# Fitting a minibinder to the peptidase S59 domain of yeast Nup100

A loop proline is the landmark of this site on the peptidase S59 domain of Nup100/Nsp100, a nucleoporin from Saccharomyces cerevisiae. An 80-residue minibinder gathers three ring-bearing side chains around it.

Target sequence: KNNYYISPSIETLGNKSLIELRKINNLVIGHRNYGKVEFLEPVDLLNTPLDTLCGDLVTFGPKSCSIYENCSIKPEKGEGINVRCRVTLYSCFPIDKETRKPIKNITHPLLKRSIAKLKENPVYKFESYDPVTGTYSYTIDHP

Starting binder: MKVKKIKLYFKYPEGSQKPYLKRMYRDYFQLVRKLRNSSDPAEREKLREDVEIVGQLIEALLKQMGISVDAFKALRKKLQ

Backbone model:
């Protein structure tokens, strides 16, 4: 799909045997505008059509990333790509209701409150927030 | 020998089903050949598991494509 990228490449993955696909290290799926997902444990791609990874299995939108949301069946924890991962989302700025513009001032009370709320999420384990770029990173044990 | 049953979580896109099936058959027959040529018990056990796994995947994709699995099952039995 347009603006998606993947590492290892689809060509590299397509040249592996199906048994080799059962343990792929360092899989990264990203979207040039919205973010990336880094899979922190080996993934099993045996029963995952490679052409469904970018834009079907892993989807990005403004301030959002969804994994397995477009599937009727989600793998068990530790199977497929349902493993521990790091999600990075770009341009995650809260919007000022009055100006209708992104809040980029690090001293603004709403931005501080939004960051504190991100740090309190029990499932999305906060890693970092860059107020200059709005880049937000977190880990989850499994999507 | 115990082989965990393979679950298909996704429907293979129609445009990729035939190429993927060809790849599965190629890998399957290569594994069967390796198994027949192996004399190491540990290697044979691993290869037998791999043959079973890829065989299940082929059957699952055939079912998704609406193709009877009977011919392939008969082939598997003949090869073993």
């Amino acid at each position: 799909k347009n603006n998606y990228y993947i590492s290892p490449s689809i060509e590299t993955l397509g040249n592996k045997s199906l048994i080799e696909l059962r343990k792929i290290n360092n899989l990264v799926i990203g979207h040039r505008n919205y973010g990336k997902v880094e899979f922190l444990e080996p993934v099993d791609l045996l029963n995952t059509p490679l052409d469904t990874l970018c834009g079907d299995l892993v989807t990005f939108g403004p301030k959002s990333c969804s994994i397995y949301e477009n599937c009727s069946i989600k793998p068990e924890k530790g199977e497929g790509i349902n493993v521990r991962c790091r999600v990075t989302l770009y341009s995650c700025f809260p919007i000022d209701k009055e100006t209708r513009k992104p809040i980029k001032n690090i001293t603004h009370p709403l931005l501080k409150r939004s960051i504190a709320k991100l740090k309190e999420n029990p499932v999305y384990k906060f890693e970092s927030y860059d107020p200059v770029t709005g880049t937000y990173s977190y880990t989850i044990d499994h999507p | 020998m115990k082989v965990k049953k393979i679950k298909l979580y996704f429907k293979y896109p129609e445009g990729s089903q035939k190429p993927y099936l060809k790849r599965m058959y190629r890998d399957y027959f290569q594994l069967v050949r390796k198994l027949r040529n192996s004399s190491d018990p540990a290697e044979r056990e691993k290869l037998r598991e791999d043959v079973e796994i890829v065989g299940q995947l082929i059957e699952a994709l055939l079912k998704q494509m609406g193709i009877s699995v009977d011919a392939f099952k008969a082939l598997r039995k003949k090869l073993q």

That proline is target Pro49, and the rings belong to binder Phe10, Tyr12 and Pro13. The same binder loop runs past target Asn47, Ile73 and Glu79, while the binder's first two helices meet target Leu18 and Ile19. All structures and outcomes here are computed predictions, with no experiment behind them.

## Round 1: Y9N and M24L

Together, Y9N and M24L are predicted to destabilize the complex severely. In the starting binder, Tyr9 lies against target Asn47, Ile73, Lys74 and Pro75 and hydrogen-bonds to Glu79, while binder Met24 touches target Leu18. The variant cannot be placed reliably. Losing the broad ring may matter, but the two substitutions cannot be separated.

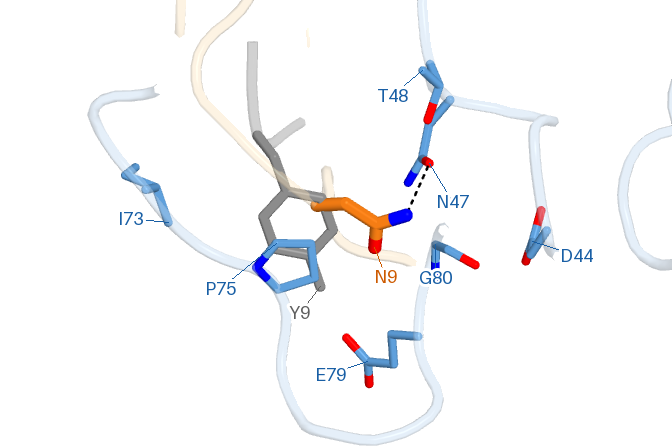
Y9N near target Asn47, Ile73, Pro75 and Glu79, with the old side chain gray, the new one orange and target residues blue. Dashes in these pictures mark polar contacts in a single prediction; a bond that most other predictions lack is treated as absent in the text.

## Round 2: F10Q, S16K, K46F and L57H

The calculation strongly disfavors F10Q, S16K, K46F and L57H combined. Originally, binder Phe10 nestles among target Thr48, Pro49, Leu57, Tyr68 and Cys71, and binder Ser16 hydrogen-bonds to target Asp51. On the binder's second helix, Lys46 grazes target Ile19 and Leu57 meets target Leu46 and Asn47. No dependable arrangement emerges to show which change does the damage.

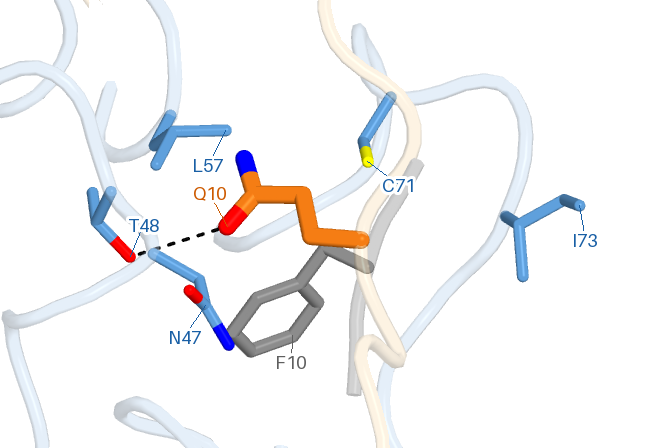
F10Q near target Thr48, Leu57 and Cys71, with the old binder laid onto the new pose.

## Round 3: F10K and Y12V

F10K with Y12V leaves the score essentially level, so the starting design stays. Binder Lys10 still touches target Pro49, Leu57 and Cys71, and adds a salt bridge to Asp56 and a hydrogen bond to the Asn70 backbone. Its methylene chain may stand in for part of the ring. Binder Val12 keeps the tyrosine's contact with target Pro49.

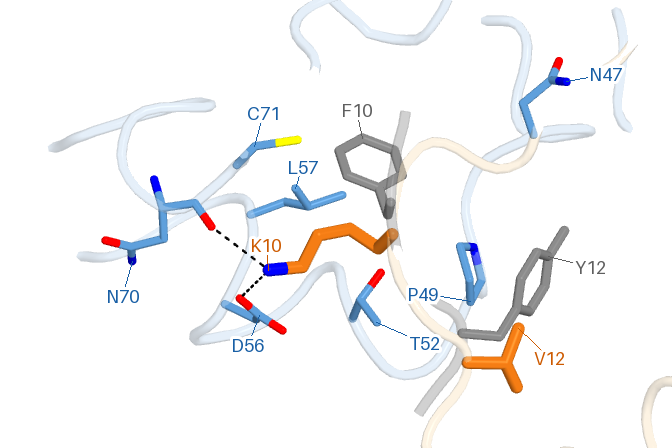
F10K and Y12V with target Pro49, Asp56, Asn70 and Cys71.

## Round 4: Y9W

Y9W alone makes no appreciable difference to predicted stability and is not kept. The binder's indole rests on target Asn47, Ile73 and Pro75, but lacks the tyrosine's contact with target Lys74 and its hydrogen bond to Glu79. That bond therefore seems dispensable here.

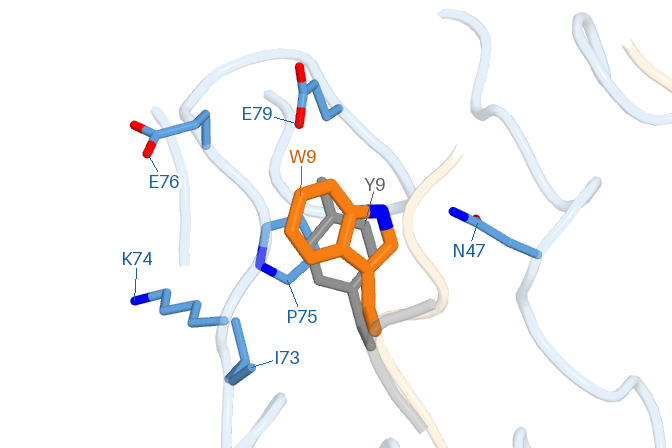
Y9W beside target Asn47, Ile73, Lys74, Pro75 and Glu79.

## Round 5: V54I

V54I is slightly favored by the calculation and gives the best design so far. On the binder's second helix, Val54 contacts only target Ile19, whereas Ile54 reaches Leu18 too. One extra carbon probably covers this hydrophobic pair a little more fully.

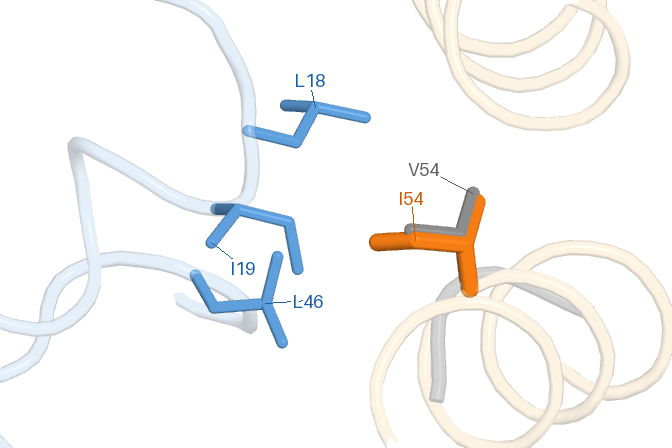
V54I facing target Leu18, Ile19 and Leu46.

## Round 6: Y9W

Made with Ile54 in place, Y9W is inferior by the score and is dropped. Binder Trp9 retains target Asn47 and Pro75 but trades Ile73 for Glu79 and Gly80, and neighboring binder Leu8 loses target Asn47. Giving up a hydrophobic partner may be the cost, since the tolerated tryptophan of round 4 keeps it.

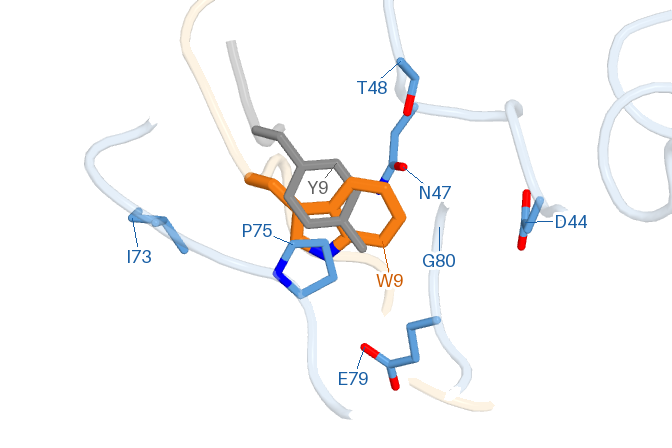
Y9W amid target Asn47, Ile73, Pro75, Glu79 and Gly80.

## Round 7: Y9S

Y9S is predicted to destabilize the complex. Binder Ser9 makes a main-chain hydrogen bond with target Ser72, but the ring's contacts with target Asn47, Ile73 and Pro75 disappear, and binder Phe10 comes away from target Pro49. The new bond apparently cannot repay the lost packing.

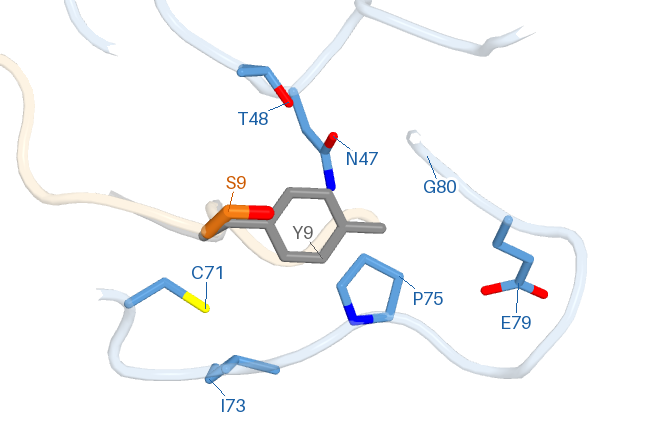
Y9S with target Asn47, Ile73 and Pro75.

## Round 8: Y12D

By the score, Y12D is far inferior to the best design so far. Binder Tyr12 leans on target Pro49, and with aspartate there the binder has no trustworthy placement. Since valine is tolerated alongside F10K, the likely need is nonpolar surface against the proline, which a carboxylate cannot offer.

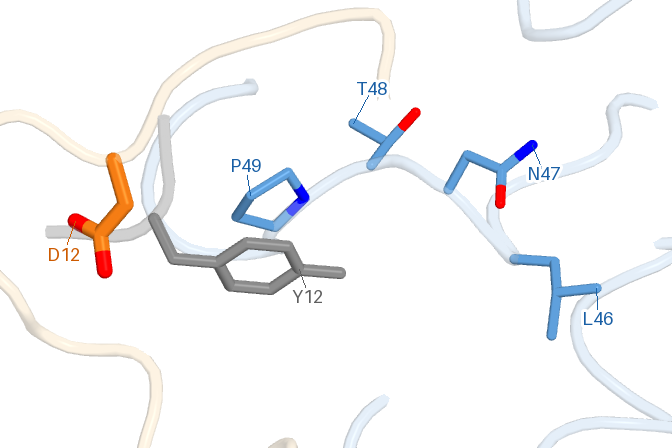
Y12D near target Leu46, Asn47, Thr48 and Pro49.

## Round 9: D27E and I54V

D27E with the reversion I54V is predicted to stabilize the complex, and both are carried forward. On the binder's first helix, Glu27 keeps the hydrogen bond to the target Leu18 backbone and adds contact with Ser17. Binder Val54 only skims target Leu18 and Ile19, and binder Arg23 loses some contacts. Glutamate's longer reach may suit this backbone, though it is never tested alone.

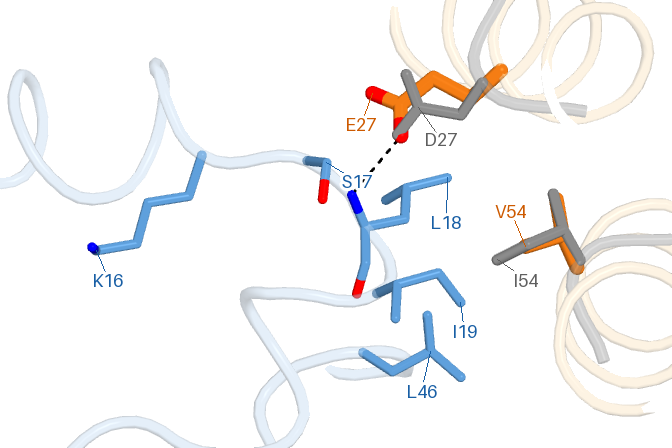
D27E and I54V around target Ser17, Leu18 and Ile19.

## Round 10: Y9W and F10S

Pairing Y9W with F10S is heavily disfavored by the calculation. Binder Trp9 leaves target Asn47, Ile73 and Lys74 for Thr48, Tyr68, Glu79 and Gly80. Where binder Phe10 rests on target Asn70 and Cys71, serine makes only glancing contacts, and binder Ser16 loses its bond to target Asp51. Plausibly, so short a side chain leaves the loop poorly seated, but the tryptophan may contribute.

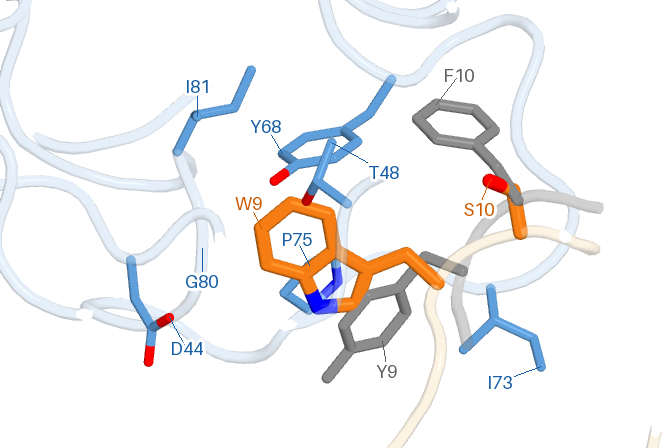
Y9W and F10S with target Thr48, Tyr68, Ile73 and Pro75.

## Round 11: K4H and K7H

A large destabilization is predicted for K4H with K7H. In the binder loop, Lys4 forms a salt bridge with target Glu79, and the backbone of binder Lys7 bonds to target Asn47. Histidine, shorter and mostly neutral, would replace that ion pair poorly, although the variant's placement is too uncertain to confirm this.

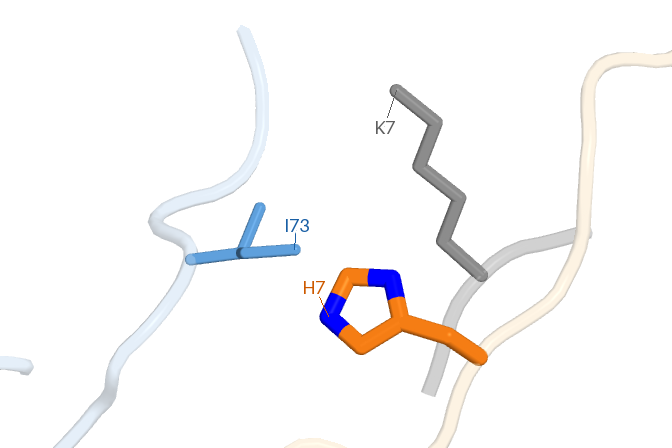
K7H beside target Ile73.

## Round 12: K4H and Y20R

K4H combined with Y20R is also much inferior by the score. Besides removing the lysine that pairs with target Glu79, it replaces binder Tyr20, which extends from the first helix to touch target Pro49 and hydrogen-bond to the Leu50 backbone. No reliable complex results, and either loss could be responsible.

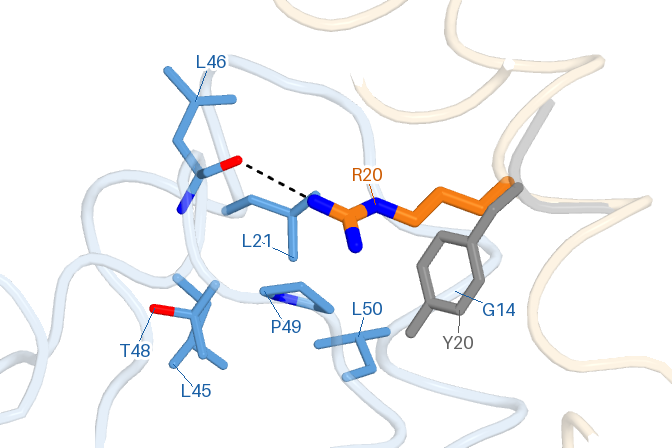
Y20R near target Leu46, Pro49 and Leu50, with the old binder superposed on the new pose.

## Round 13: L8H, Y9M, S16R and R23W

The set L8H, Y9M, S16R and R23W is sharply disfavored by the calculation. Beforehand, binder Leu8 and Tyr9 both touch target Asn47, binder Ser16 bonds to target Asp51, and binder Arg23 bonds to the target backbone at Gly14 and Lys16. Packing and polar groups change at once, and without a credible structure the cause stays open.

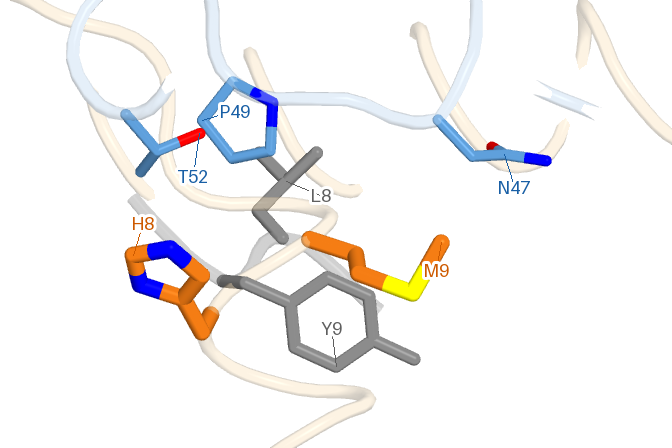
Y9M and L8H near target Asn47, Pro49 and Thr52, with the old binder overlaid on the new pose.

## Round 14: Y9W, R23K, Y25F and V54I

The calculation favors Y9W, R23K, Y25F and V54I together, and all are kept. This time binder Trp9 preserves the tyrosine's contacts with target Asn47, Ile73, Lys74 and Pro75. Binder Lys23 holds the target Lys16 backbone, releases Gly14 and touches Leu18. Binder Ile54 again covers target Leu18 and Ile19, while binder position 25 has no persistent contact before or after. Better burial of target Leu18 is a reasonable explanation, but no substitution can take sole credit.

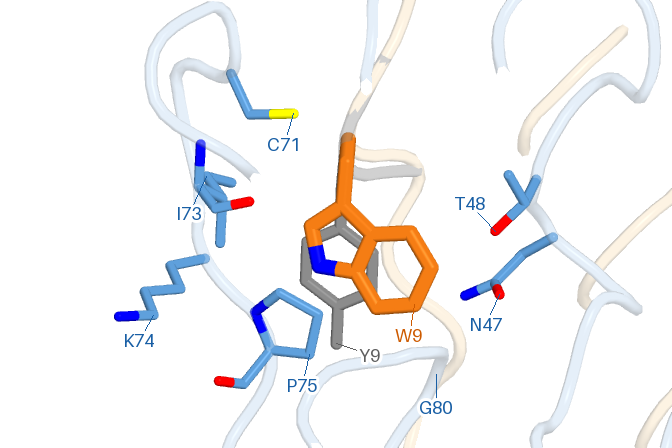
Y9W against target Asn47, Ile73, Lys74 and Pro75.

## What this target wants from a binder

The best design overall comes from round 14 and carries Y9W, R23K, Y25F, D27E and V54I. It is far superior to the start by the score, and its interface is predicted with moderate confidence.

Final binder: MKVKKIKLWFKYPEGSQKPYLKKMFREYFQLVRKLRNSSDPAEREKLREDVEIIGQLIEALLKQMGISVDAFKALRKKLQ

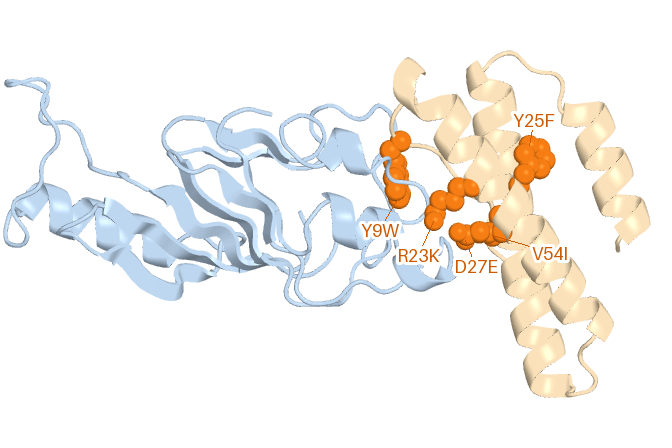
The final complex, with the target pale blue, the binder pale orange and side chains that differ from the start as orange spheres.

In the binder loop, the predictions favor an aromatic ring at position 9 spanning target Asn47, Ile73 and Pro75. Tyrosine serves, whereas tryptophan depends on context. Binder position 10 appears to need a substantial side chain, either phenylalanine or perhaps a lysine reaching target Asp56. Target Pro49 seems best covered by nonpolar surface, supplied here by binder Phe10, Tyr12, Pro13 and Tyr20.

On the binder helices, the favored design sets Met24 and Ile54 against the target's Leu18 and Ile19 patch, with binder Lys23 and Glu27 hydrogen-bonding to the nearby target backbone. It also retains binder Lys4 opposite target Glu79 and binder Ser16 opposite target Asp51, though neither is tested alone.

The clearest things to avoid in the binder are serine at position 9 and aspartate at position 12. Combinations that put serine or glutamine at position 10, or remove Lys4, are also predicted to weaken binding greatly.